The surface this binder covers on ribonuclease VapC, from an Acidimicrobiia bacterium, is a patch of helices and adjoining loops where charged and nonpolar side chains lie close together.

Target: MILADTSAWMEYDRGTDSPAHRKLVELIAEGGQNVAVTEPVLMEVLGGANDDQNHQRLYNLLTSLSWLAMNPAADFEGAARINRVCRTSGVAAPGYIVCMIANIAMRTESEILTADQDFHRVAELFPLKFAAMP

Starting minibinder, 84 residues: MSDLTREELVEQFRRGMAQIIRRDDLLSALAYYDFFSGYLDEDLLREAYMAAYVDAGRPADRAAEAWAIFLEAARRYRREREAR

Backbone model:
């Protein structure tokens, strides 16, 4: 399963023709069964929507795809622990939402599709995997 | 990209744990060990921890004792989390 993060969806929504945008177009064109969304990603994508029409379009699109549910008992603490370990190890710590998305991806054995380099900082210390991009 | 092998996971843990041991942050070491205990068995984690201890510049003849002390703390750490 491929978990697309907020930055990948922003590339898609803006139509940037970036590797993340092109990969998402490919995954959706193949039926959307191999790309997933999670609650923190949906929250950030909808929070960035410019108007109600764009909000509804993004909501309908993202909720039509595969879903990797957040686990509050595991993912809040998991995000905090990833952030702490990154800070202590001399890795510039990613924000808590990046750490949470990374924890969800590792817990669900998923690959991250992202345009945000902060996930690569997590991958220096944790077994985070990345989707291939064109 | 292939999934990480057991050997790649052991090496990642060894390298990361060495960085944490150099910083002398027990809480981060416990959290990191607990995370990797979901991927690797205790025997592999023991070997990797002892190697990380030496990689961090600690005395090799103290590595087995350091592991024994750390493991007791790690078991307490896990029990406290599971009690919540």
């Amino acid at each position: 399963m491929i978990l697309a993060d907020t930055s990948a969806w922003m590339e898609y929504d803006r139509g940037t023709d970036s590797p993340a945008h092109r990969k998402l177009v490919e995954l959706i064109a193949e039926g959307g069964q191999n790309v997933a969304v999670t609650e923190p990603v949906l929250m950030e994508v909808l929070g960035g929507a410019n108007d109600d029409q764009n909000h509804q379009r993004l909501y309908n699109l993202l909720t039509s795809l595969s879903w990797l549910a957040m686990n509050p008992a595991a993912d809040f603490e998991g995000a905090a622990r990833i952030n702490r370990v990154c800070r202590t190890s001399g890795v510039a710590a990613p924000g808590y939402i990046v750490c949470m998305i990374a924890n969800i991806a590792m817990r669900t054995e998923s690959e991250i599709l992202t345009a945000d380099q902060d996930f690569h900082r997590v991958a220096e210390l944790f077994p985070l995997k990345f989707a291939a991009m064109p | 990209m292939s999934d990480l092998t057991r050997e790649e996971l052991v090496e990642q843990f060894r390298r990361g744990m060495a960085q944490i041991i150099r910083r002398d942050d027990l809480l981060s070491a416990l959290a990191y060990y607990d995370f990797f205990s979901g991927y690797l068995d205790e025997d592999l984690l023991r070997e990797a921890y002892m190697a990380a201890y030496v990689d961090a510049g600690r005395p090799a003849d103290r590595a087995a004792e350091a592991w024994a002390i750390f493991l007791e703390a790690a078991r307490r750490y896990r029990r406290e989390r599971e009690a919540r």

The structures here are computed rather than measured, so read every effect on binding as a prediction. Each mutant is built on, and compared with, the best design so far, which I call the parent.

Q19H, D25N, Y32F and D34K come in together. In the parent, Q19 on helix 1 grazes target S89 and L125, and loop residue D25 hydrogen bonds to target T88. On helix 2, Y32 lies against target V85, L125 and F126 and hydrogen bonds to the L125 backbone, while D34 pairs with target R81. Our calculations indicate that this set strongly disfavors complex formation. No reliable pose emerges, though a lysine facing an arginine is a plausible liability.

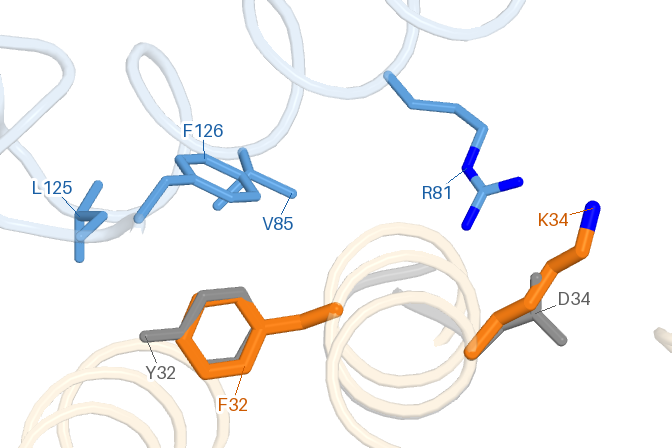
Y32F and D34K laid onto the parent's pose near target R81, V85, L125 and F126, with old side chains gray, new ones orange and target residues blue. Throughout, dashed lines are the polar contacts of just the one model drawn; only those that persist from model to model count as bonds in the text.

D3G and L4F alter the N-terminal loop, where D3 pairs with target K129 and L4 touches target P127. With them come R23G, at a residue that hydrogen bonds to the target's T88 backbone, and Y32L. Here's the predicted takeaway: binding deteriorates sharply. F4 spreads across target P127 to K129 and G3 bonds to K129 through its backbone, but G23 loses contact and L32 retains only target F126. The losses on the helices probably outweigh anything the loop gains.

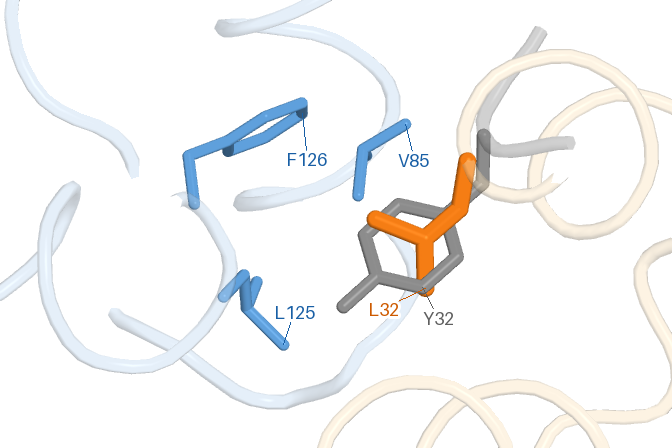
Y32L beside target V85, L125 and F126.

S28A changes a helix 2 serine that hydrogen bonds to target T88. It is likely an improvement in modelled binding, and this mutant becomes the parent. Alanine gives up the bond but nestles against target R84 and T88. Its methyl group may suit the nonpolar parts of those side chains, and alanine also favors a helix more than serine does.

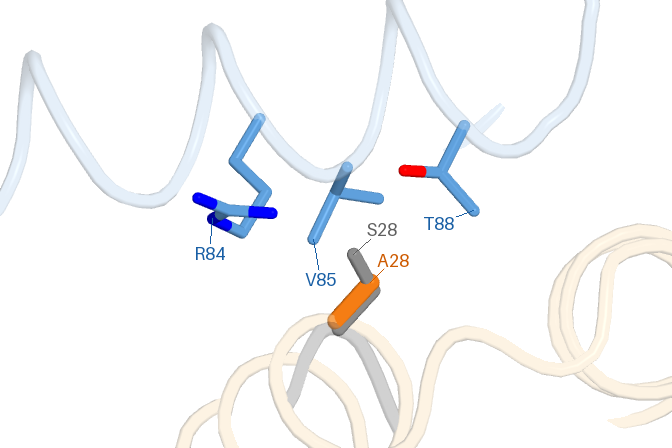
S28A beside target R84, V85 and T88.

L9A shortens a helix 1 leucine that rests on target P127. The calculations say it strongly disfavors the complex, so leucine stays. Alanine makes no lasting target contact, which suggests that this position needs enough length to cover the proline ring.

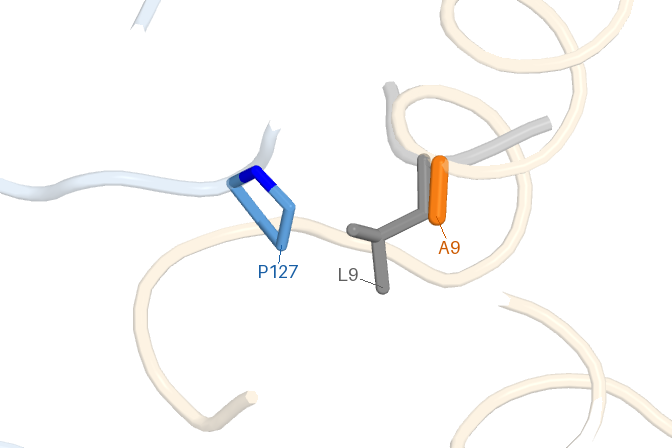
L9A next to target P127.

S2V, F36Y and Y39N change a loop serine that brushes target K129 and two helix 2 aromatics that sit against target P127. The computed upshot is that binding falls off badly, and the parent stands. V2 and N39 have no steady partners, and Y36 trades its proline contact for a hydrogen bond to the target's L125 backbone. Uncovering the proline is a reasonable explanation, although no mutation is isolated here.

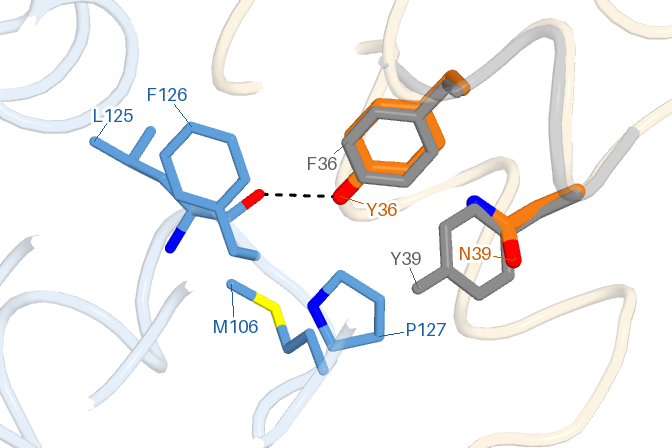
F36Y and Y39N near target M106, L125, F126 and P127.

Q19R, R23G and A31M replace residues that touch target S89, T88 and R81, respectively. The trio is likely a gain in predicted binding and is carried forward. R19 keeps target S89 and adds a salt bridge to E124, M31 lies along target R81, and G23 only skims target T88. Binder I20 and F35 pick up target V85 and R81, respectively, while binder D34 loses its salt bridge. The new charge pair and broader packing may both contribute.

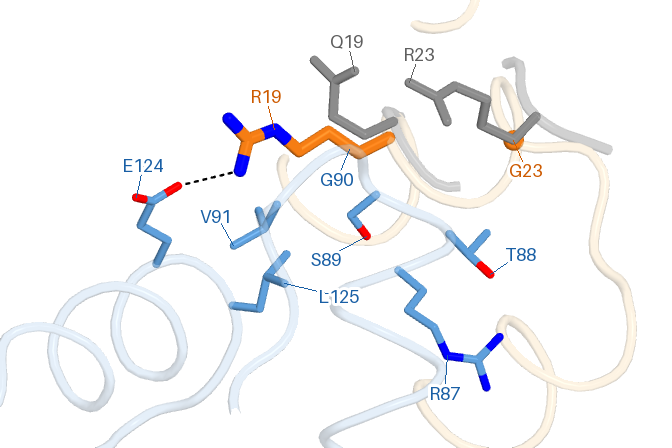
Q19R and R23G near target T88, S89, E124 and L125.

Next come S2E, D3Y, G16Q and L27D. Binder S2 and D3 sit by target K129, the latter in a salt bridge. G16 on helix 1 lightly contacts target S89 and L125, and L27 on helix 2 leans on target R84. Our calculations indicate that the combination heavily disfavors binding, so it is dropped. Without a trustworthy pose I can only guess at crowding where glycine was, or at the cost of the lost salt bridge and leucine packing.

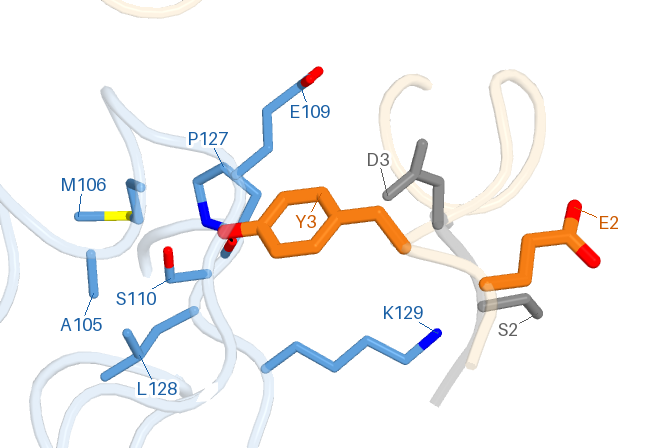
D3Y and S2E near target M106, E109, P127 and K129.

L9K revisits the binder leucine on target P127. The takeaway from the model: binding holds about steady, and the parent keeps leucine. Lysine still contacts the proline, presumably through its methylene groups. Taken with L9A, this suggests that hydrocarbon reach matters more here than the chemistry of the tip.

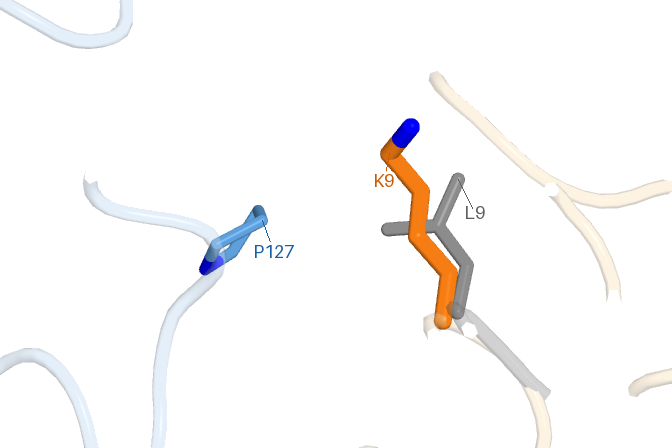
L9K next to target P127.

Q12G, D25N, F35H and Y39I span the interface. Q12 on helix 1 hydrogen bonds to the target backbone at A123 and F126, and D25 now engages both target R84 and T88. F35 on helix 2 contacts target R81, M106, F126 and P127, and Y39 shares that proline. This mutant is likely a major setback for computed binding and is not kept. It cannot be placed with confidence. Removing the glutamine's hydrogen bonds and making position 35 more polar are both suspects.

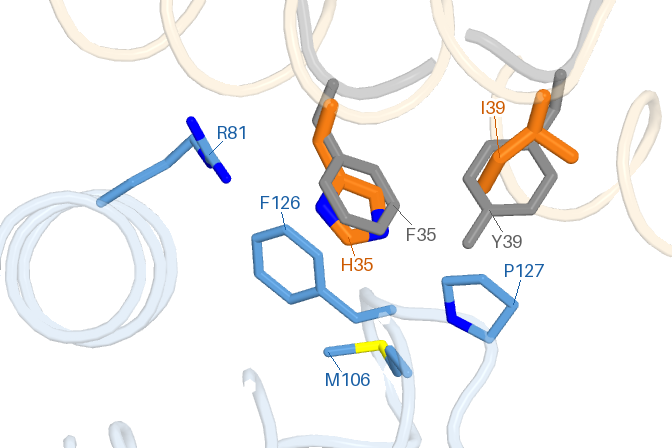
F35H and Y39I near target R81, M106, F126 and P127.

S2R, D3G, L4F and R6D rework the binder's N-terminus. S2 grazes target K129, D3 pairs with it, L4 touches target P127, and R6 on helix 1 has no regular partner. The calculations indicate that these mutations favor complex formation, making this the new parent. R2 forms a salt bridge and a backbone hydrogen bond with target E109, the G3 backbone bonds to target K129, and F4 covers target P127, L128 and K129. D6 stays off the interface. Binder M1 settles onto target M106 and P127, M31 reaches target R84, and Y39 leaves the proline. A better seated loop probably explains the gain. D3G and L4F also appeared in an earlier losing mutant, so a group's result need not apply to each member.

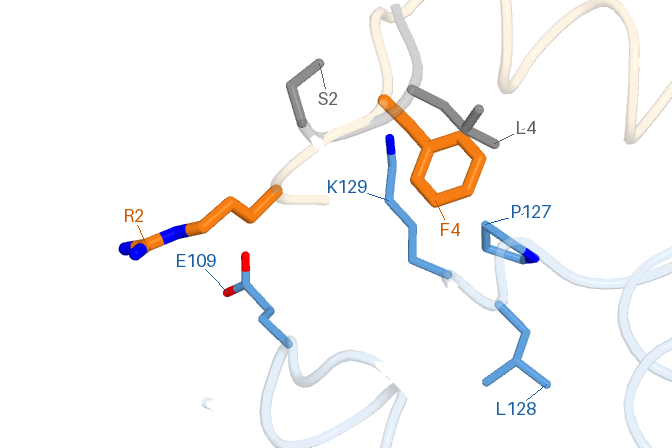
L4F and S2R beside target E109, P127, L128 and K129.

F4V, G16E, M31F and Y39F change that loop phenylalanine, the glycine near target S89 and L125, the methionine across target R81 and R84, and a tyrosine that now just brushes target M106. In short, predicted binding deteriorates greatly, and the parent is unchanged. No dependable pose is available to explain it. Both mutants that enlarge binder G16 fare badly, hinting at limited room, but each carries other mutations.

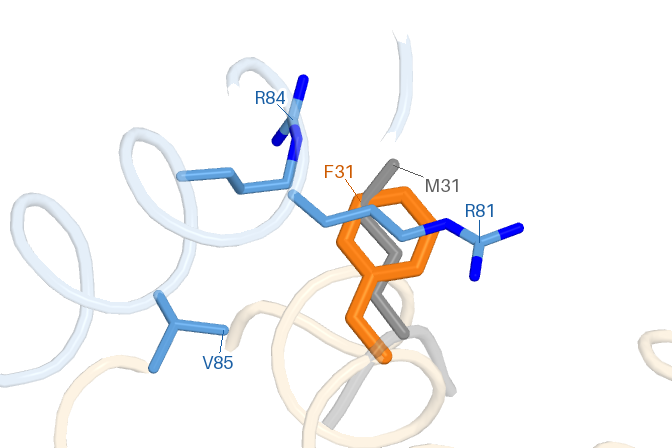
M31F near target R81, R84 and V85.

Y32K and F35L replace two helix 2 rings that share target F126, while R81L replaces the binder's own R81, on helix 4, which pairs with target E77. The set is likely a large setback in modelled affinity and is discarded. The pose is uncertain, but I suspect that lysine fits poorly among the target's nonpolar V85, L125 and F126. The missing ring at 35 and the missing salt bridge could add to the cost.

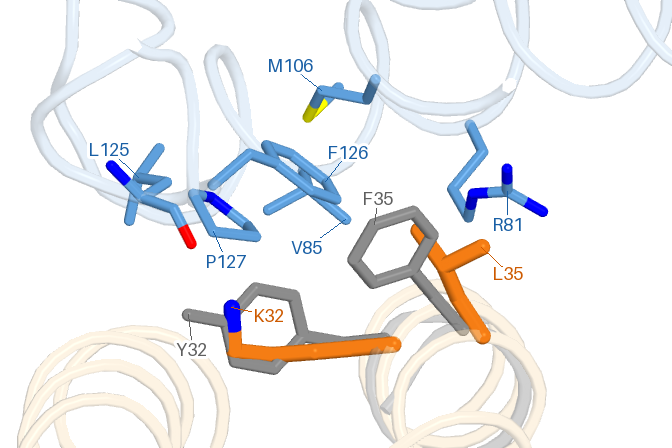
Y32K and F35L laid onto the parent's pose near target V85, M106, L125, F126 and P127.

L27A, Y32F and Y39M alter the leucine on target R84, the tyrosine bonded to the target's L125 backbone, and the tyrosine near target M106. By our calculations they disfavor the complex, so the parent remains. F32 preserves the ring's packing but lacks the hydrogen bond, A27 hardly reaches target R84, and M39 finds target P127. Either the lost hydroxyl or the shorter side chain at 27 could be responsible.

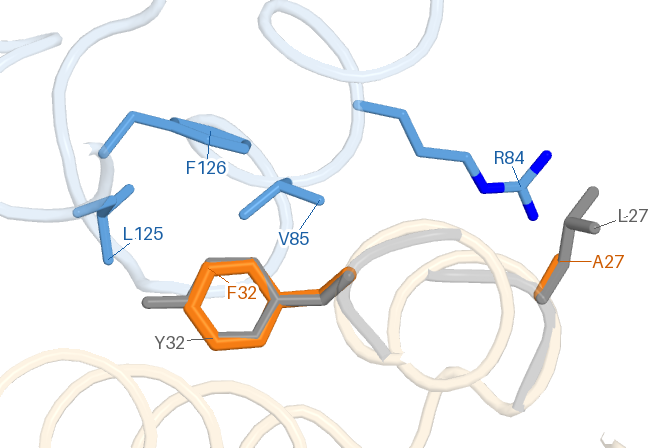
Y32F and L27A beside target R84, V85, L125 and F126.

R19Y, M31D, Y32Q and R81K change the binder's contacts with, in order, target S89 and E124, the R81/R84 pair, the patch around L125, and E77. Here's what the prediction comes to: binding gets much worse, and nothing is kept. Y19 holds target S89 alone, D31 forms salt bridges with both target arginines, and Q32 keeps the backbone hydrogen bond without the packing. Binder K81 leaves target E77 and sits by the like-charged target R81. Apparently new salt bridges cannot make up for the combined losses.

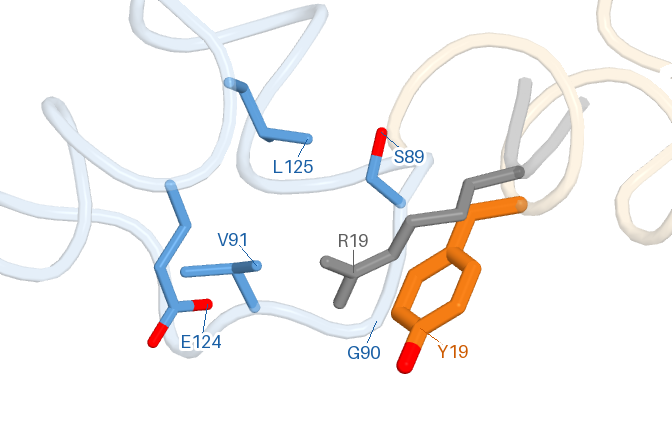
R19Y near target S89, E124 and L125.

Q12S, D25E, L27H and A28S affect the glutamine bonded to the target backbone and three residues around target R84 and T88. This is likely a severe step back in predicted binding, and the parent stays. E25 keeps the salt bridge but not the hydrogen bond to target T88, H27 still meets target R84, and S28 bonds to T88. S12 scarcely reaches the target, and binder R19 and I20 lose contacts too, so helix 1 may have lost an anchor. A28S also undoes an earlier gain.

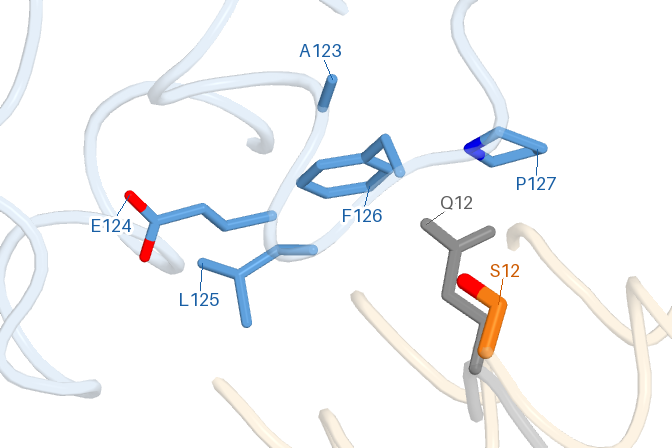
Q12S beside target A123, L125, F126 and P127.

D41S changes a binder loop residue with no persistent target contact. Our calculations indicate that it is roughly neutral toward complex formation, and it is not adopted. Serine finds no partner either, probably because the position lies outside the interface.

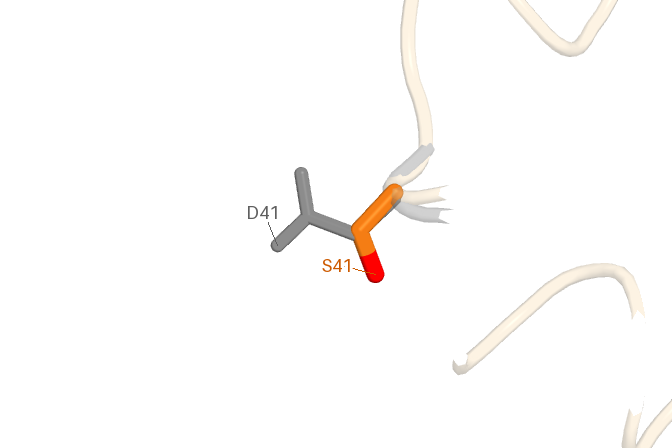
D41S, with no target residue close enough to draw.

R19L replaces the arginine that pairs with target E124 and both touches and hydrogen bonds to target S89. The modelled takeaway is that binding stays about level, so arginine remains. Leucine keeps only the packing on S89. The arginine's polar contacts therefore seem to add little net benefit, perhaps because water competes for them.

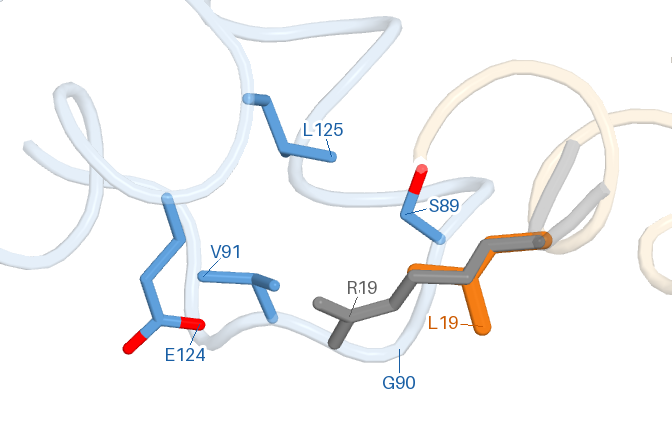
R19L near target S89, E124 and L125.

R19L is now combined with G23V, L27V and A28R. In the parent, G23 skims target T88, L27 rests on target R84, and A28 touches both. The combination is likely a big setback for computed binding and is set aside. R28 gains packing and a bond to the backbone of target R84, but brings its positive charge close to that arginine. V27 still touches it, while L19 slips off target S89, V23 has no steady contact, and binder I20 and D25 lose interactions. Since R19L alone is tolerated, bulk and repulsion at 28 are plausible causes, though unproven.

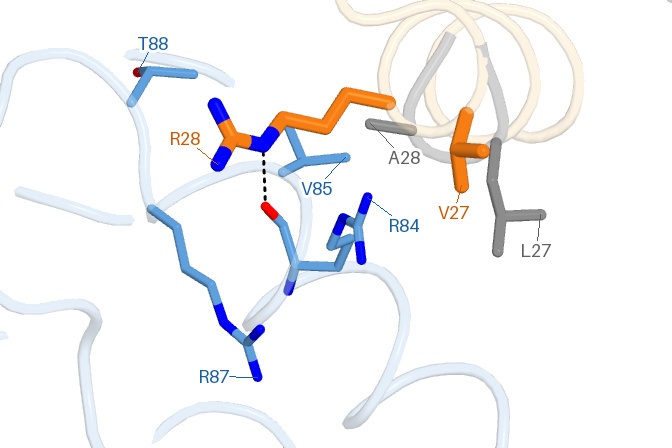
A28R and L27V beside target R84, V85, R87 and T88.

The best design overall carries S2R, D3G, L4F, R6D, Q19R, R23G, S28A and A31M. It is predicted to bind far better than the start, with a confidently modelled interface.

Final sequence: MRGFTDEELVEQFRRGMARIIRGDDLLAALMYYDFFSGYLDEDLLREAYMAAYVDAGRPADRAAEAWAIFLEAARRYRREREAR

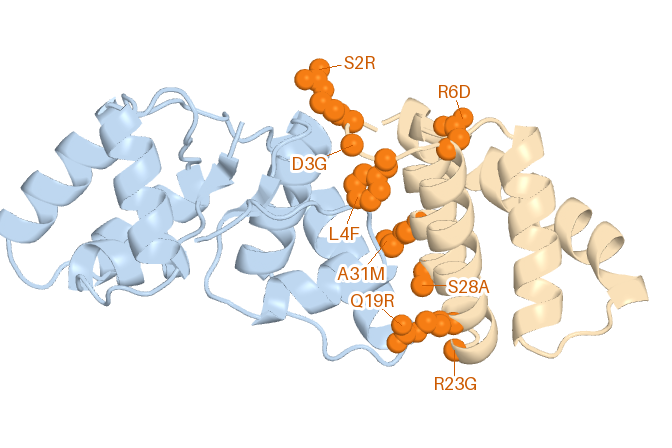
The whole final complex, with the target pale blue, the binder pale orange and side chains that differ from the start as orange spheres.

So what does this target want? The predictions favor nonpolar cover over target P127 and its neighbors, supplied by binder F4, F35, F36 and a long side chain at 9, where leucine or lysine serves and alanine does not. They also favor residues that both pack and hydrogen bond to the target backbone, namely binder Q12 and Y32, although that evidence comes from combined mutations.

Along the target helix bearing R81, R84 and T88, the preferred binder arrangement is a small alanine at 28 flanked by L27 and M31. Complementary charges complete the site: binder R2 with target E109, binder D25 with target R84, and binder R81 and R84 with target E77. Binder position 19 accepts arginine or leucine. The models argue against shrinking the main packing residues or trading them for polar ones and, more tentatively, against enlarging binder G16 or placing positive charge next to the target's arginines.